# Shaping a minibinder against an addiction module antitoxin

A phenylalanine on a surface loop is the landmark of this site on the target, an addiction module antitoxin from Alphaproteobacteria. Two helices of a 63-residue minibinder close around its ring. Every structure and binding effect described here is computed, not measured.

Target: MNVNFTPQARDDLAAIRDWIAQDDERAAEKVVARVVQTAMMFGQFPLLGRAGVVEGTREFSVVGLPYLIVYRIESDIEVDVLTIIHTRRMYPAE

Starting binder: SLKAQTLGIILQQAPDMIEAGSIYDLGEFEDRLLETVKDSPAMKRAVRKRIREVRAELRRKAQ

Co-folded model of the target and the binder:
């Protein structure tokens, strides 16, 4: 399947990159690469993630990083990455 | 094949995926992988073999 990043997911990646790049541009590039590499696995294994909180979505935590990829199987040939969420923001900010 | 290559990466990273919280239930994870590769006896065997290894690894860490 083709893996497509929606406009929202592309904006989320840019925000993640910019947030990290304030302190370490090289680390920012590595994090973005890890998120993208993880999402590309959904093209071959669309059921890799668990059923998401939002009906019809699936979710997968990026190994070693505090990011959750939310995606949807759009068709027989396309997976859409909908958003990338920082896992601390998914829980109460305490 | 791309599916076989991707499966290899997933199986290699499975212990790390558990530590990261990407996998909540190893049995459910195995079932999802087996469904995806259900038409390939060779890939099904690879999934089952690796999941057995990961279970053994987790038992050792729990000691």

The ring is target F45, initially surrounded by binder K3, T6, L7 and I10 from helix 1 and L33, T36 and V37 from helix 2. Helix 2 also covers target L47 and L48, while the binder's connecting loop reaches target R50, F60 and S61. Each step mutates the working design, the best binder so far.

## Step 1: L2R, I10V, A20M, R32K

Together, L2R, I10V, A20M and R32K are predicted to fall far short of the starting design, which stays. The variant has no reliable placement, so only the old contacts offer clues. Valine may shorten I10's reach to target M41, F45 and L48, and lysine may not reproduce R32's hydrogen bond to the target L47 backbone.

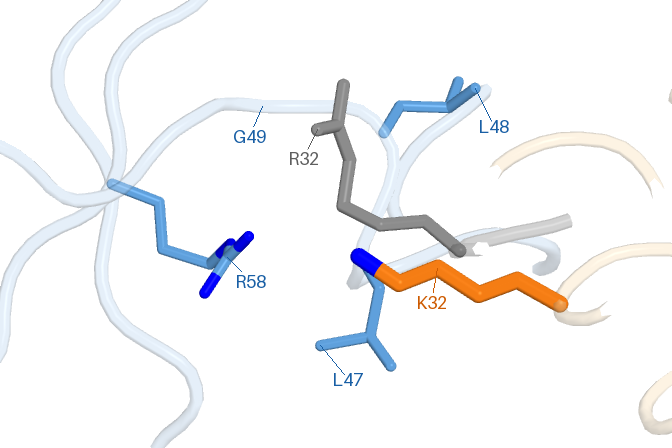
R32K, with the old side chain in gray, the new one in orange, and target L47, L48, G49 and R58 in blue. Here and below, any dashes link polar atoms that lie close in one sampled model; the text counts only contacts that most of the models share.

## Step 2: S22N

In this model, S22N appears to leave the binder far better at binding, and it enters the working design. This loop serine already lies against target F60 and hydrogen-bonds to the S61 backbone. Asparagine keeps both interactions, packs against target S61 and adds a hydrogen bond to target R50. Its longer amide, both donor and acceptor, probably bridges a gap that a hydroxyl cannot.

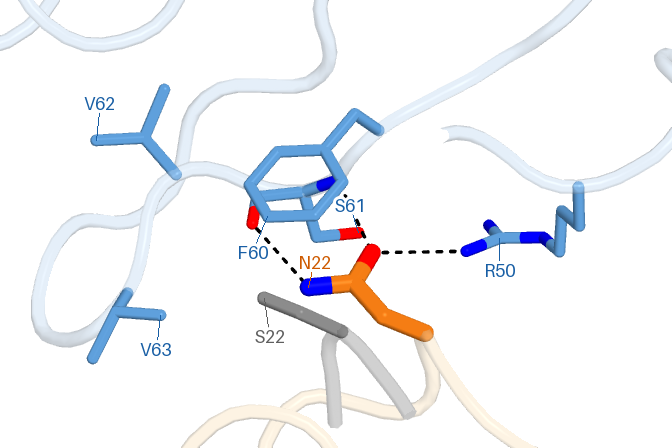
S22N beside target R50, F60 and S61.

## Step 3: I10Q, M17I

The I10Q and M17I pair badly hurts predicted binding and is dropped. On helix 1, I10 meets target F45 and L48, and M17 meets target F60; the variant no longer docks convincingly. A polar amide is plausibly costly in that oily patch, although either mutation could contribute.

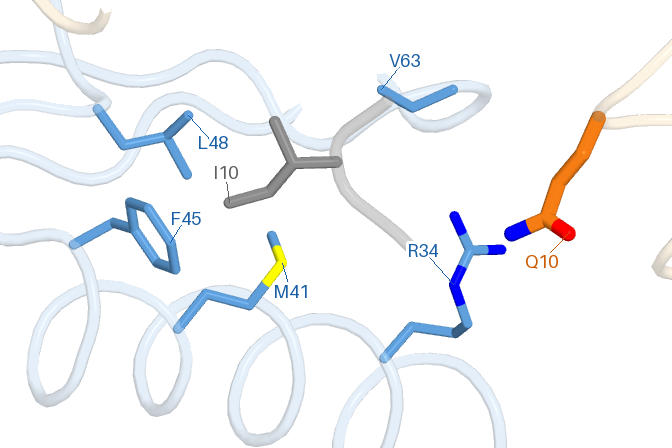
I10Q, laid onto the earlier design's pose, near target M41, F45 and L48.

## Step 4: L7M, D16L, F29Y, E35D

With L7M, D16L, F29Y and E35D, the modelled hold on the target is far looser, and the working design stands. L7, D16 and F29 normally touch target F45, V63 and L48 respectively, while E35 has no consistent partner. Several packing surfaces change at once, and the uncertain pose prevents singling one out.

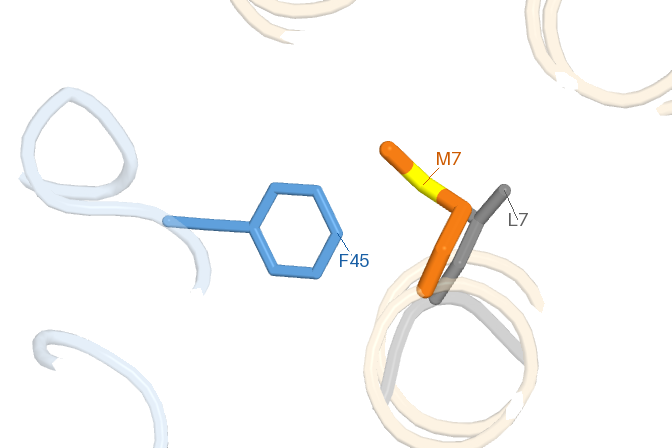
L7M beside target F45.

## Step 5: K3G, D16E

For the K3G and D16E variant, computed binding deteriorates sharply, so neither mutation is kept. Glutamate retains the contact with target V63, but glycine only grazes target Q44 and F45, where lysine lay against the ring. Losing lysine's aliphatic stem probably costs packing, and glycine may also loosen helix 1.

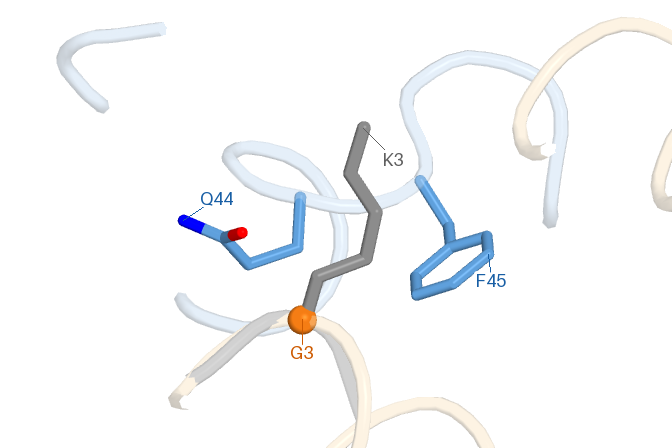
K3G beside target Q44 and F45.

## Step 6: L2H, L7H, I9F, M17V

Under L2H, L7H, I9F and M17V, predicted binding is severely impaired, and the set is discarded. The original residues meet target Q44, F45, M41 (faintly) and F60, in that order. No trustworthy pose emerges, but a polar histidine beside target F45 and a short valine beside F60 are reasonable suspects.

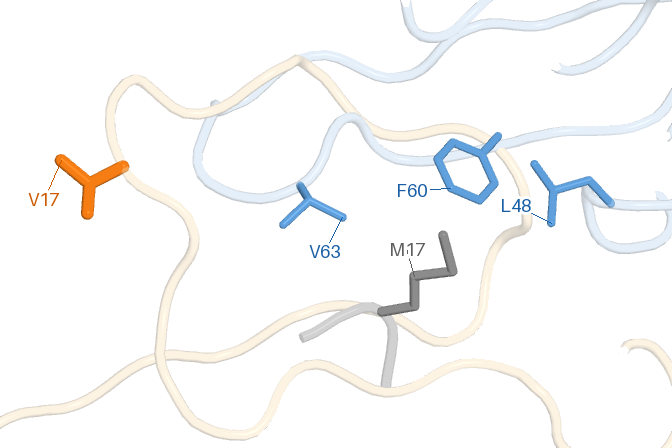
M17V, laid onto the earlier design's pose, near target L48, F60 and V63.

## Step 7: L2N, T36S

L2N with T36S is predicted to outperform the working design, and both carry forward. Asparagine largely gives up leucine's contact with target Q44, while serine stays against target F45. Nearby, binder K3 gains contact with target Q44, T6 trades packing for a hydrogen bond to it, and I10 reaches target M41. The benefit may come from helix 1 settling differently.

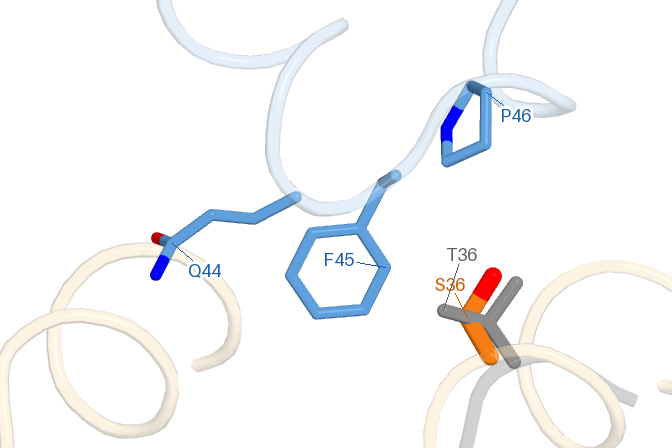
T36S beside target Q44, F45 and P46.

## Step 8: N2L, A14I, N22S, K44Q

In the model, N2L, A14I, N22S and K44Q appear to make a worse binder, so none is adopted. Leucine regains target Q44, and binder positions 14 and 44 make no lasting contact. Serine loses N22's hydrogen bonds to target R50 and S61, and the binder's G21 backbone also releases R50. Given step 2, this loop is the likeliest cause.

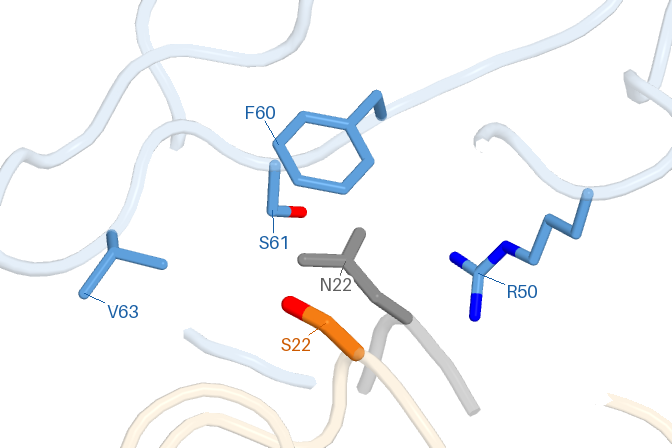
N22S beside target R50, F60 and S61.

## Step 9: T6I, R32N

The T6I and R32N combination is about neutral for predicted binding and is not kept. Isoleucine replaces the hydrogen bond to target Q44 with packing, retaining M41 and F45. Asparagine loses arginine's bonds to the target L47 and L48 backbone, but removes a positive charge near target R58. Gains and losses may cancel.

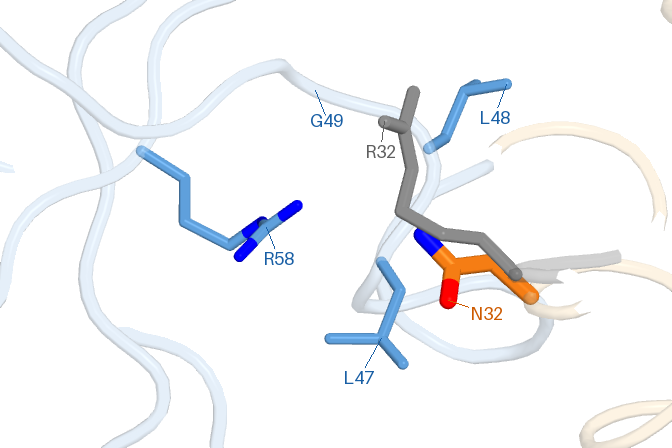
R32N near target L47, L48 and R58.

## Step 10: F29I

Judged against the working design, F29I has a far looser modelled hold, so phenylalanine stays. Both side chains touch target L48, but binder R32 now leans on target L48 and R50 and loses its bond to the L47 backbone. The broad ring probably supports this part of helix 2 in a way that a smaller, branched side chain cannot.

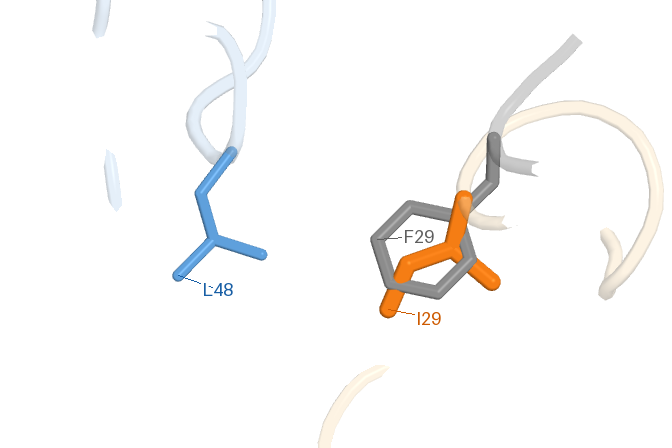
F29I beside target L48.

## Step 11: T6I, K44Q

With T6I and K44Q, binding is expected to improve, and both join the working design. Isoleucine again exchanges threonine's hydrogen bond for packing across target M41, Q44 and F45, which plausibly suits this largely nonpolar surface. Binder position 44, on helix 3, has no stable target contact before or after, but an indirect contribution cannot be excluded.

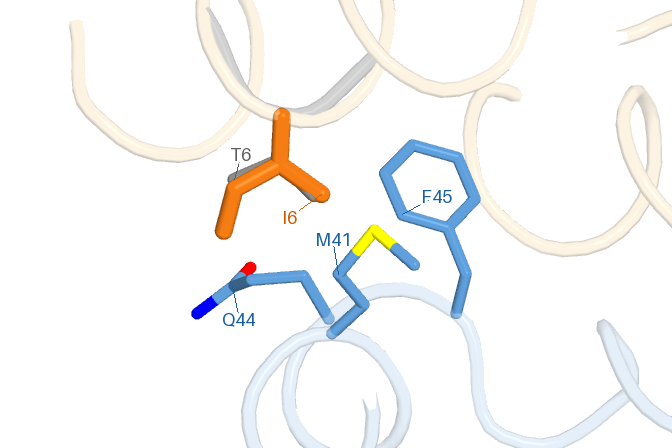
T6I beside target M41, Q44 and F45.

## Step 12: M17I

Predicted binding under M17I is impaired, and the working design is unchanged. Methionine by now spans target L48 and F60, whereas isoleucine reaches only F60. Binder R32 also loses a hydrogen bond to the target G49 backbone. The longer, flexible chain seems to fit better in this setting.

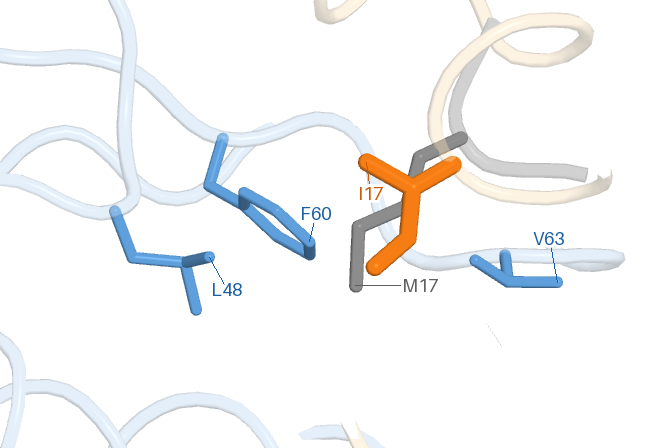
M17I near target L48, F60 and V63.

## Step 13: Y24R, R32N

Y24R with R32N roughly matches the working design in the prediction and is set aside. Tyrosine's packing against target R50 gives way to a like-charge encounter. Asparagine again sheds arginine's backbone bonds and its charge near target R58, while binder L33 gains target F45 and E35 loses target L47. These contacts do not readily explain the even result.

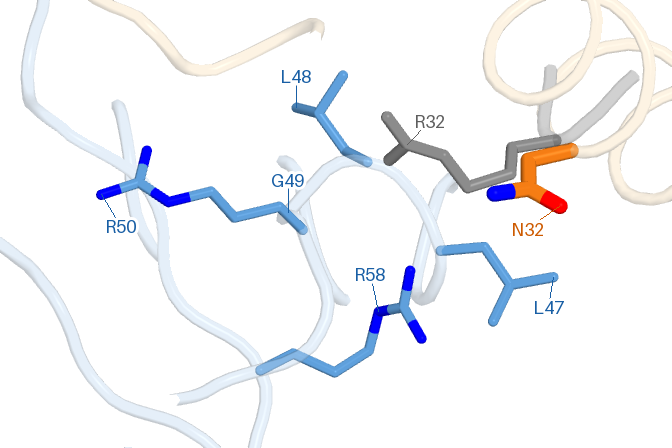
R32N near target L47, G49, R50 and R58.

## Step 14: A14I, M17I, R32N, S36D

As modelled, A14I, M17I, R32N and S36D appear to leave the binder better at binding, and all four carry forward. Where serine touched only target F45, aspartate also meets P46 and L47 and hydrogen-bonds to the L47 backbone. That may compensate for the bonds R32N loses, while the repulsion near target R58 disappears. I17 again loses target L48, and I14 has no persistent partner. D36 is an attractive explanation, but it is not tested alone.

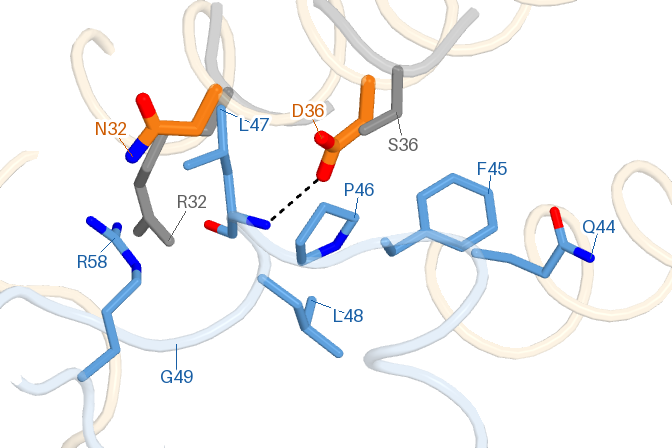
R32N and S36D near target F45, P46, L47 and R58.

## Step 15: K3F, Q13R

The K3F and Q13R pair hurts computed binding and is left behind. Phenylalanine touches target Q44 and F45 just as lysine does, and position 13 only brushes target V63 either way. Binder A20 even gains contact with V63, so the contacts leave this loss unexplained.

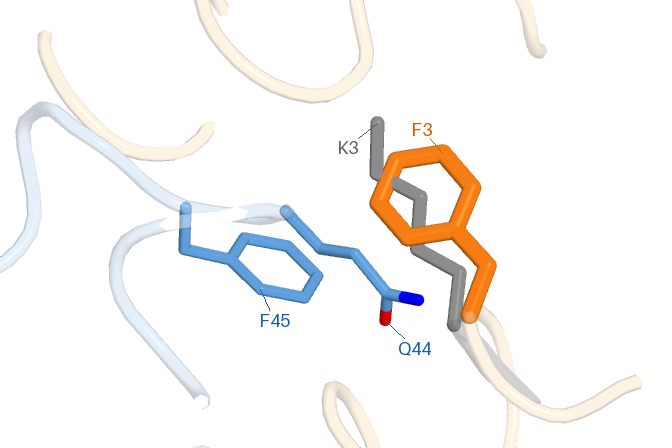
K3F beside target Q44 and F45.

## Step 16: F29D

The F29D variant's predicted grip is far looser than the working design's, and it is rejected. Phenylalanine covers target L48, whereas aspartate makes no sustained contact. A short, charged group is a poor partner for leucine, and step 10 suggests that hydrophobicity alone is not enough either.

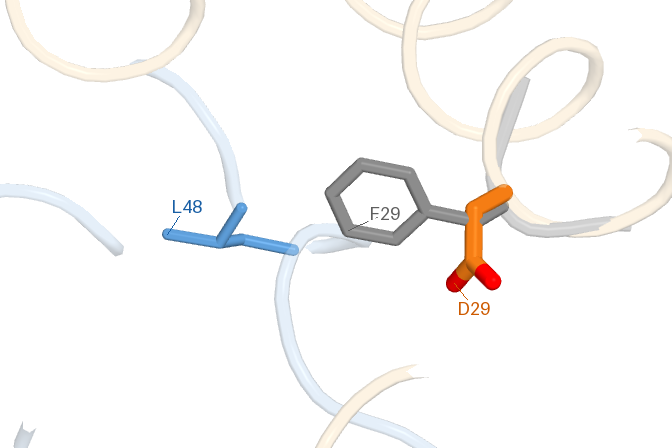
F29D near target L48.

## Step 17: I6V

Under I6V, modelled binding is essentially preserved, and isoleucine stays. Valine loses contact with target Q44 but keeps M41 and F45, suggesting that those nonpolar partners matter most here.

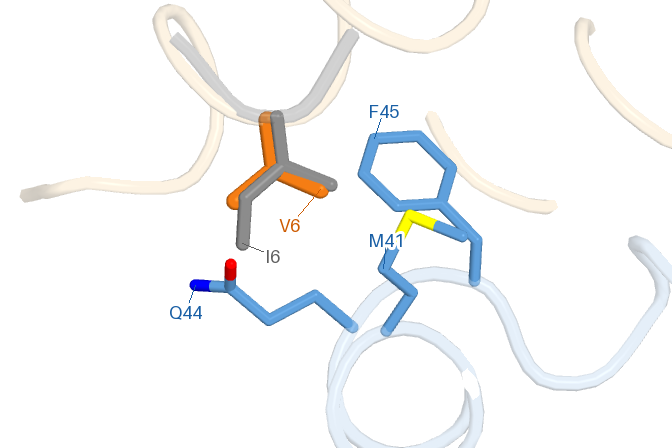
I6V beside target M41, Q44 and F45.

## The resulting design and what the target asks of it

The best design comes from step 14. It has a confidently modelled interface and is predicted to bind far better than the start, from which it differs by L2N, T6I, A14I, M17I, S22N, R32N, T36D and K44Q.

Final binder: SNKAQILGIILQQIPDIIEAGNIYDLGEFEDNLLEDVKDSPAMQRAVRKRIREVRAELRRKAQ

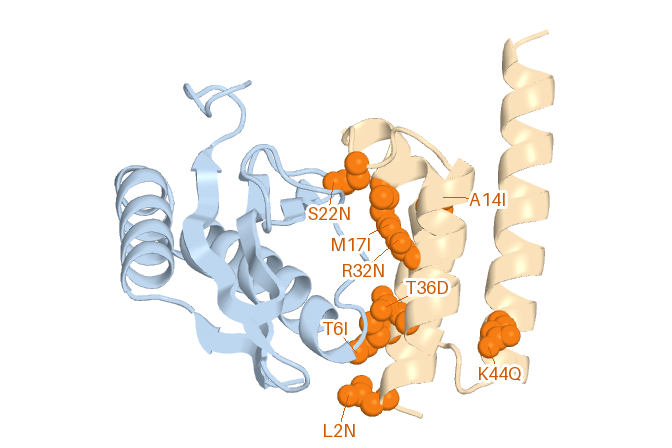
The final complex, with the target pale blue, the binder pale orange and side chains that differ from the start as orange spheres.

The predictions favor a largely nonpolar collar around target F45 and M41: isoleucine or valine at binder position 6, with L7, I10, V37 and the stem of K3. At target L48 they favor phenylalanine at binder position 29. Along the target L47 backbone they appear to favor a hydrogen-bonding partner, supplied first by R32 and finally by D36. The clearest single gain is asparagine at binder position 22, linking target R50 to the S61 backbone beside F60.

They disfavor isoleucine or aspartate at binder position 29. Isoleucine at 17, against target F60, depends on context, costing predicted binding alone but tolerated in combination. On the weaker evidence of grouped mutations, they also argue against glycine or phenylalanine at 3, polar residues at 7 and 10, and a return to serine at 22.